# Side-chain replacements in a minibinder against ribonuclease VapC

The surface covered by this minibinder, on ribonuclease VapC from Streptosporangiaceae, ran from an N-terminal loop rich in arginine and proline to a largely nonpolar patch at the end of a helix, with charged strand residues alongside. All structures were computed, and all effects on binding came from a prediction model's assessment of the interface rather than from measurement.

Target sequence: MNSRTPRTPYLFDVSVLTEIARGDADLIRLVQRWDADHQPMVLPALAMTGASLDARTAEADDLLGGLDLFDRVEIAPLAGADQALALATIMARTGLEAPDAHVAAIADAAVLPILTLDRAKWEEASRAVEEPFHIREIDDSPGE

Starting binder, 90 residues: MSRVERLVDAYDEAYLALLRERYGSGEDVDYGEVVAPAREVVEDLSPEEVYRVGDEAIEIMAEANGWDDAEKRFRRRALRKVLDELLAER

Backbone model:
Amino acid sequence: MNSRTPRTPYLFDVSVLTEIARGDADLIRLVQRWDADHQPMVLPALAMTGASLDARTAEADDLLGGLDLFDRVEIAPLAGADQALALATIMARTGLEAPDAHVAAIADAAVLPILTLDRAKWEEASRAVEEPFHIREIDDSPGE
Amino acid sequence: MSRVERLVDAYDEAYLALLRERYGSGEDVDYGEVVAPAREVVEDLSPEEVYRVGDEAIEIMAEANGWDDAEKRFRRRALRKVLDELLAER
Repeated sequence: MNSRTPRTPYLFDVSVLTEIARGDADLIRLVQRWDADHQPMVLPALAMTGASLDARTAEADDLLGGLDLFDRVEIAPLAGADQALALATIMARTGLEAPDAHVAAIADAAVLPILTLDRAKWEEASRAVEEPFHIREIDDSPGE
Repeated sequence: MSRVERLVDAYDEAYLALLRERYGSGEDVDYGEVVAPAREVVEDLSPEEVYRVGDEAIEIMAEANGWDDAEKRFRRRALRKVLDELLAER
């Protein structure tokens, strides 16, 4: 029942944020639906940076900034020496660039599933860490 | 309501509060108040009993949600983040 289903936050990766920044209507509707359902969502600040650099338009930046207006969306900052050094450790261990590594650092530290369009990236990164990442790939199949 | 069921009810908010304190803004959450229900469930238990109650809570949630073994291991790690914090406070 509802009390037996935890509301673990969805941690958005760069691939998901990039497609939202590019105006993917299905993903935007999912975020709207999750917000209405009180589903927590965590967006790493450096992943937002990565998505902005991938999309490179003013419209993309407006869409990304608009995500912060949802009640259930929280932007996770890179704050303080401990988080900076944890990021460096993940980058060195996995070879990930900083935007992806920020996702990985939060997923590892907070034990969050990674919401992604790019399962293969996280399967490869999981080989470099002791505890494999928990991957939640977005299913883009037509509705059944 | 059983002790295990009380942990299932209290865990989710404690986990979210821990996450917000460590990785979010932290400004709108009084961690001590939010975690108190979970603390009360386990505060009189030995560490071994705490982990046993946690494992039972995972089994209840796994059955209710149809989790496979990988999901159960992941969810147990997440629950144990809260339990480890509660034990460290002692």

Binder helix 1 lay across this surface, helix 3 met the target's N-terminal loop, and helix 4 covered the region around target V111. Each variant was made from the best design so far and compared with it. Residues belong to the binder unless assigned to the target.

## R20V and M61L

According to the structural model, R20V with M61L decreased binding. In helix 1, R20 had formed a salt bridge with target E74, whereas valine made no stable contact. In helix 3, M61 had rested against target P6, which leucine only grazed. Either loss could have been responsible, and neither replacement was kept.

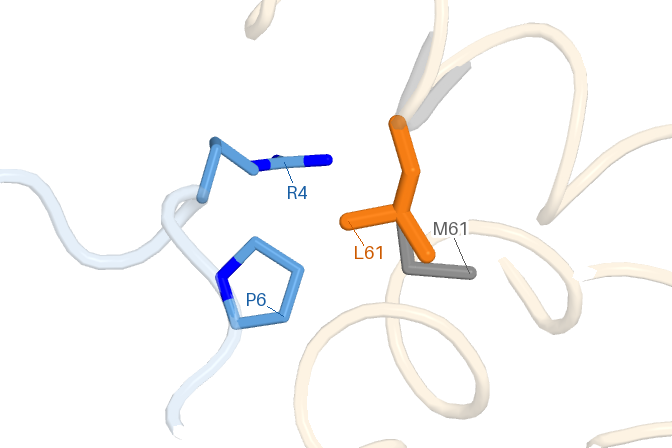
M61L beside target R4 and P6, with the old side chain gray, the new one orange and target residues blue. The close-ups each come from a single predicted structure, whose polar contacts are dashed; the text counts only contacts that most of the models share.

## G24F and R75E

Bearing G24F and R75E, the binder was predicted to bind less strongly. The new loop phenylalanine lay against target V42, E74 and A76, but neighboring S25 lost its backbone hydrogen bond to target E74. In helix 4, glutamate removed a positive charge near target R136 but gave up arginine's hydrogen bond to target T8. The pair was discarded.

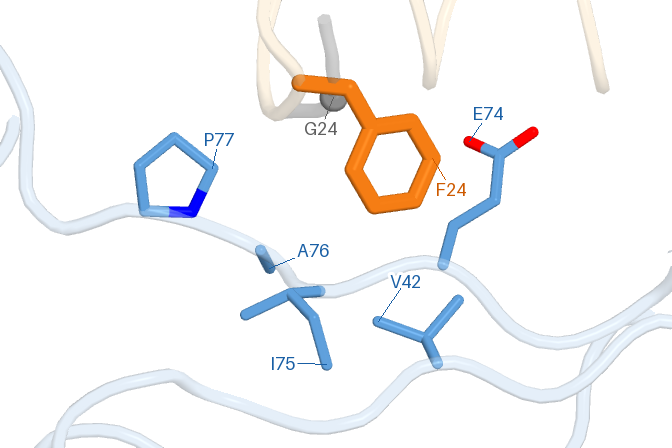
G24F with target V42, E74, A76 and P77.

## R77Y and K81L

R77Y with K81L gave a far worse binder in the prediction. Both original helix 4 residues had touched target V111, while R77 also met target E131 and K81 hydrogen-bonded to the backbone of target A109. The variant could not be placed reliably, so no new contacts were available to explain the result. The starting design remained.

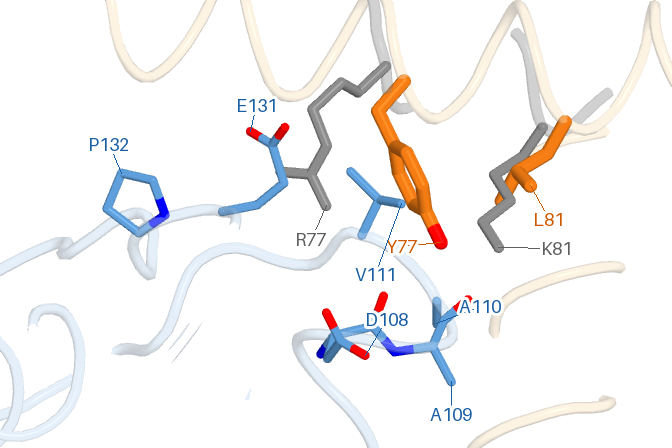
R77Y and K81L, overlaid on the earlier design's pose, near target A109, V111 and E131.

## A17R and Y23F

For the binder carrying A17R and Y23F, predicted association was strongly disfavored relative to the best design so far. In helix 1, A17 had made no lasting target contact, while Y23 had lain against target Q83, A109 and A110. The modelled complex was again too uncertain to interpret, and the pair was dropped.

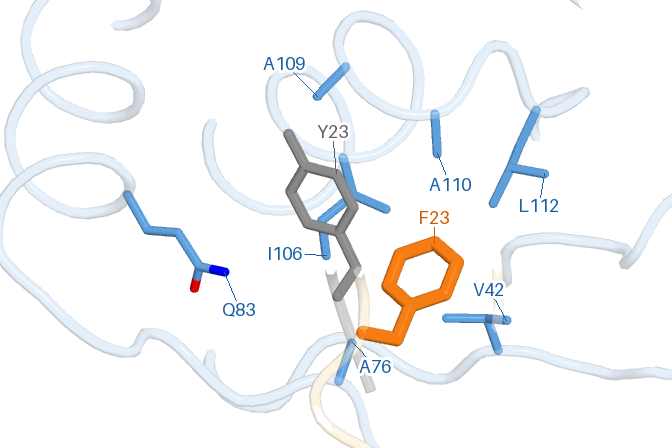
Y23F amid target Q83, I106, A109 and A110.

## Y23F and K81L

According to the model, Y23F with K81L increased binding. F23 retained contact with target A109 and A110, and L81 settled against target A110 in place of lysine's contacts. Removing a hydroxyl and a charge plausibly suited this alanine patch. The result also cast suspicion on their earlier partners, A17R and R77Y, although neither was tested alone. Y23F and K81L were carried forward.

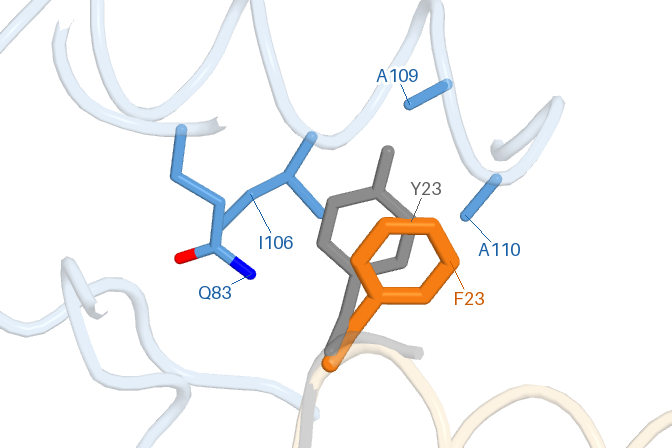
Y23F facing target Q83, I106, A109 and A110.

## R22K and N65E

With R22K and N65E, the binder was expected to bind much less strongly. The backbone of helix 1 residue 22 lost its hydrogen bond to target Q83. In helix 3, E65 preserved asparagine's contacts with target T5 but not its hydrogen bond to the backbone of target R4. Binder E5 and I60 also lost that arginine, suggesting a looser hold on the N-terminal loop. Neither replacement was retained.

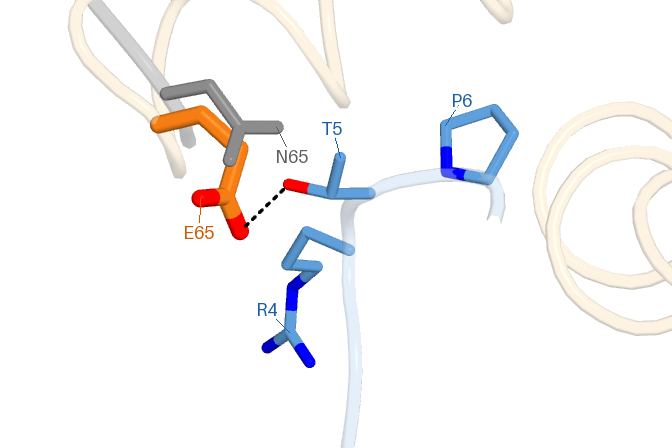
N65E alongside target R4, T5 and P6.

## G24F

G24F alone brought essentially no change in predicted binding. Glycine had only skimmed target E74 and P77, and phenylalanine again covered target V42, E74 and A76, yet the added contact bought nothing and was not kept. This pointed to R75E as the likelier liability in the earlier pair, although the background now differed.

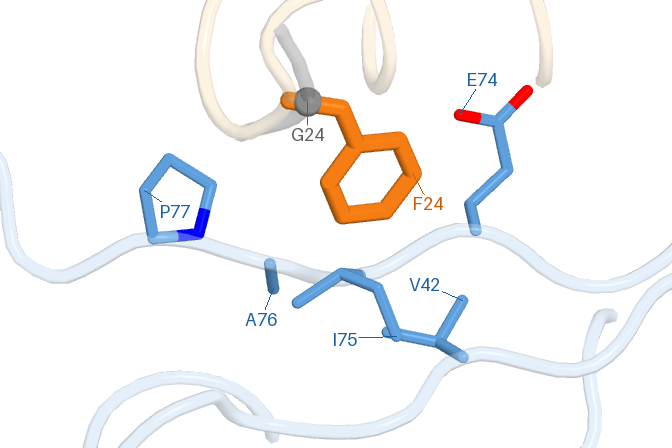
G24F next to target V42 and E74 through P77.

## D12S and Y15H

For the binder carrying D12S and Y15H in helix 1, computed association was favored over the best design so far. Serine kept aspartate's hydrogen bond to the backbone of target R7 but lost the salt bridge to its side chain. Histidine kept tyrosine's hydrogen bond to the backbone of target A110 while releasing target V111 and L112. Elsewhere, D9 gained a salt bridge with target R4, so the smaller residues may have let the helix sit more favorably. Both were adopted.

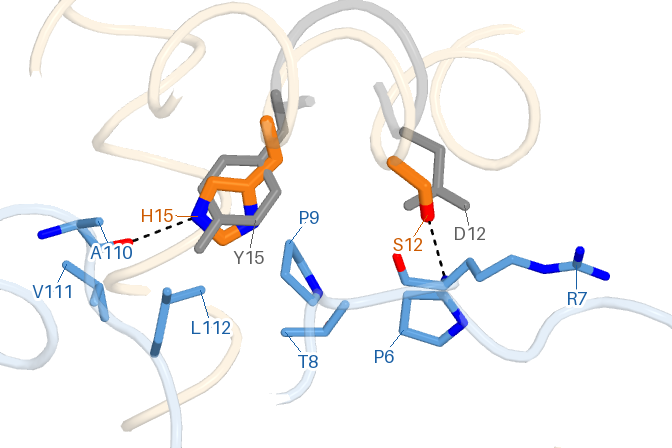
Y15H and D12S with target P6, R7 and A110 through L112.

## E5P and F74M

The model indicated that E5P with F74M sharply decreased binding. Proline removed the salt bridge from E5 to target R4 and, lacking an amide hydrogen, may have disturbed helix 1. In helix 4, F74 had spanned target V111, L112, P113 and H134, of which methionine reached only the last two. The pair was rejected.

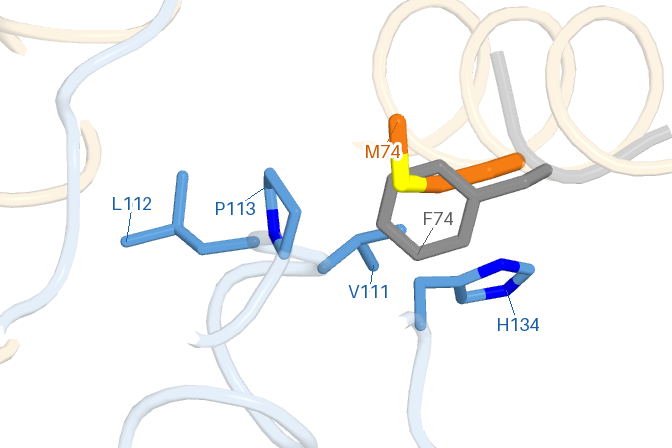
F74M against target V111, L112, P113 and H134.

## N65Q and A78V

Bearing N65Q and A78V, the binder was predicted to bind far less strongly. Glutamine, one methylene longer than asparagine, lost the contacts with target R4 and T5, suggesting that the amide's placement mattered. In helix 4, valine touched target V111 as alanine had, although its bulk may also have contributed. Neither was carried forward.

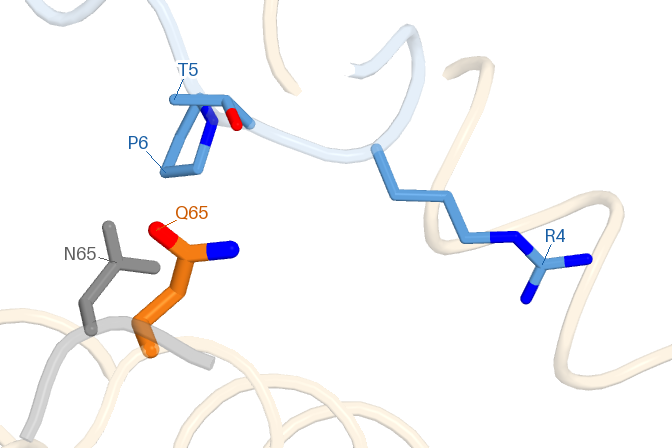
N65Q near target R4, T5 and P6.

## F23Y and A78K

F23Y with A78K made a much worse binder in the model. Restoring the hydroxyl exchanged contacts with target I106 and A109 for one with target A110. K78 stayed against target V111 and added a hydrogen bond to target T8, but V8 and D9 lost target R4, and Y11 lost target P6. The long lysine may have displaced that loop, and the pair was set aside.

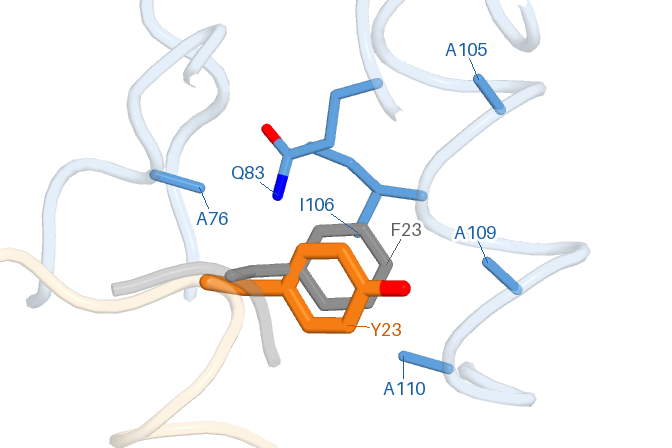
F23Y among target Q83, I106, A109 and A110.

## D9Y and E27R

With D9Y and E27R, predicted association was on par with the best design so far. In helix 1, tyrosine traded the salt bridge to target R4 for contact with target S3. Loop position 27, previously unengaged, gained a salt bridge with target E74. Gain and loss may have cancelled, and neither replacement was kept.

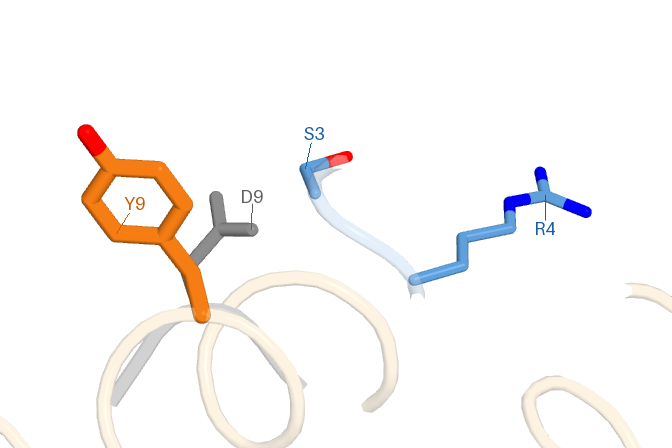
D9Y beside target S3 and R4.

## Y11H and R75K

According to the structural model, Y11H with R75K decreased binding. Y11 in helix 1 had leaned on target P6, which the smaller histidine scarcely reached. Lysine preserved arginine's hydrogen bond to target T8. Lost ring packing was therefore a plausible cause, though not an isolated one, and both replacements were discarded.

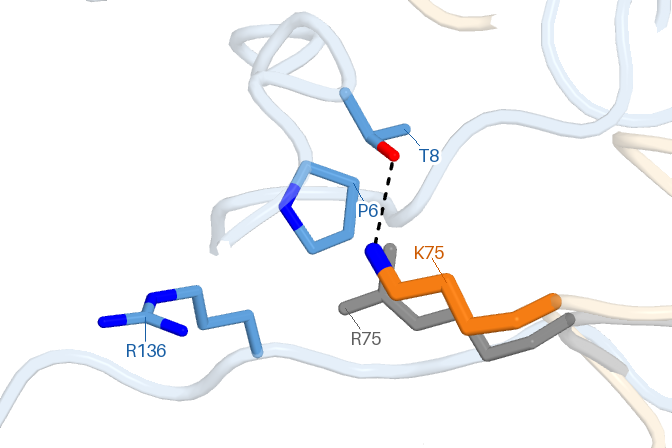
R75K with target P6, T8 and R136.

## L19V

Bearing L19V, the binder was predicted to bind more strongly. In helix 1, leucine had contacted target V42, A110 and L112, whereas valine retained only the last. The contacts did not explain the gain, although a shorter nonpolar side chain may have fitted with less strain. L19V was carried forward.

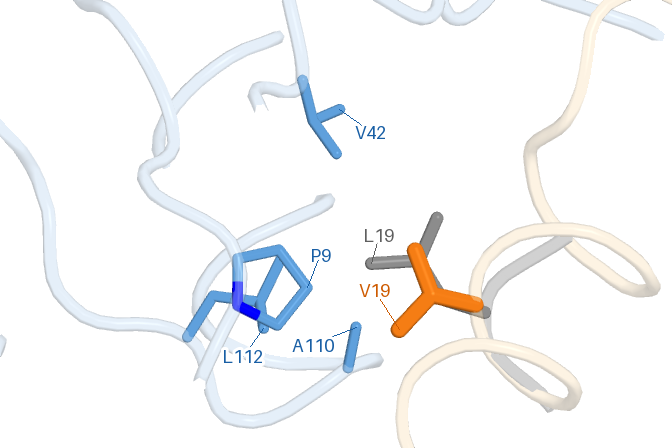
L19V amid target P9, V42, A110 and L112.

## N65H

N65H gave a worse binder in the prediction. Histidine kept the hydrogen bond to the backbone of target R4 and added contact with target P6, but lost the hydrogen bond to target T5. Of the residues tried here, only asparagine made both bonds, a likely reason for its advantage. N65 stayed.

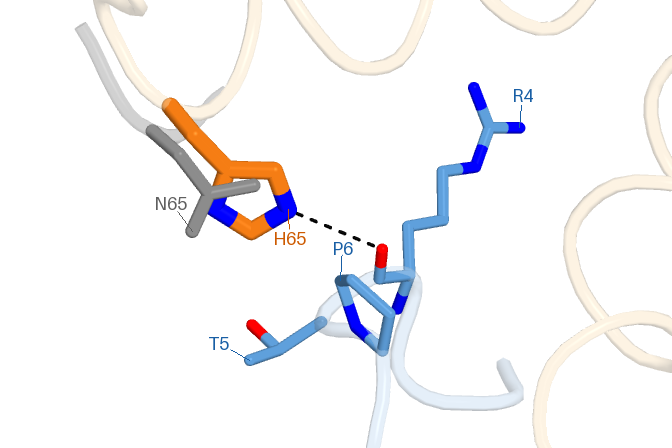
N65H next to target R4, T5 and P6.

## G26L

For the binder carrying G26L, modelled association was disfavored relative to the best design so far. Neither residue steadily touched the target, so contacts offered no explanation. Glycine may have allowed a loop conformation less accessible to leucine, and it was retained.

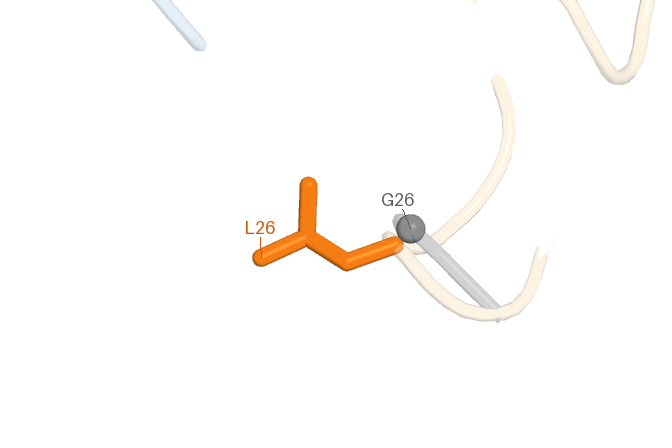
G26L, with no target residue close enough to be drawn.

## The design with D12S, Y15H, L19V, Y23F and K81L

The best design overall carried these five replacements. It was predicted to bind far better than the starting design, and its interface was modelled with confidence.

Final sequence: MSRVERLVDAYSEAHLALVRERFGSGEDVDYGEVVAPAREVVEDLSPEEVYRVGDEAIEIMAEANGWDDAEKRFRRRALRLVLDELLAER

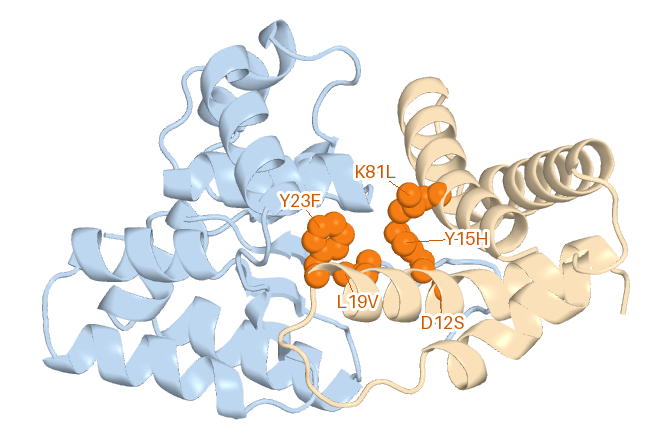
The final complex, with the target pale blue, the binder pale orange and side chains that differ from the start as orange spheres.

Along the target's N-terminal loop, the predictions favored precisely placed polar groups: N65 bonding to target R4 and T5, S12 to the backbone of target R7, and R75 to target T8. They also favored designs that kept bulky Y11 and M61 against target P6, acidic E5 opposite target R4 and, on the nearby strand, basic R20 opposite target E74.

Around target A109 to P113, they favored mostly nonpolar side chains: aromatic F23 and F74, aliphatic V19 and L81, and small A78, with H15 supplying a hydrogen bond to the target backbone and R77 left in place. Most of these preferences were inferred from paired replacements, while those for V19, N65 and G26 were isolated.

The predictions argued against replacing N65 or G26 and, less certainly, against proline at position 5, acid at 75, tyrosine at 77 or larger residues at 17 and 78. Added contact alone, as with F24, did not improve predicted binding.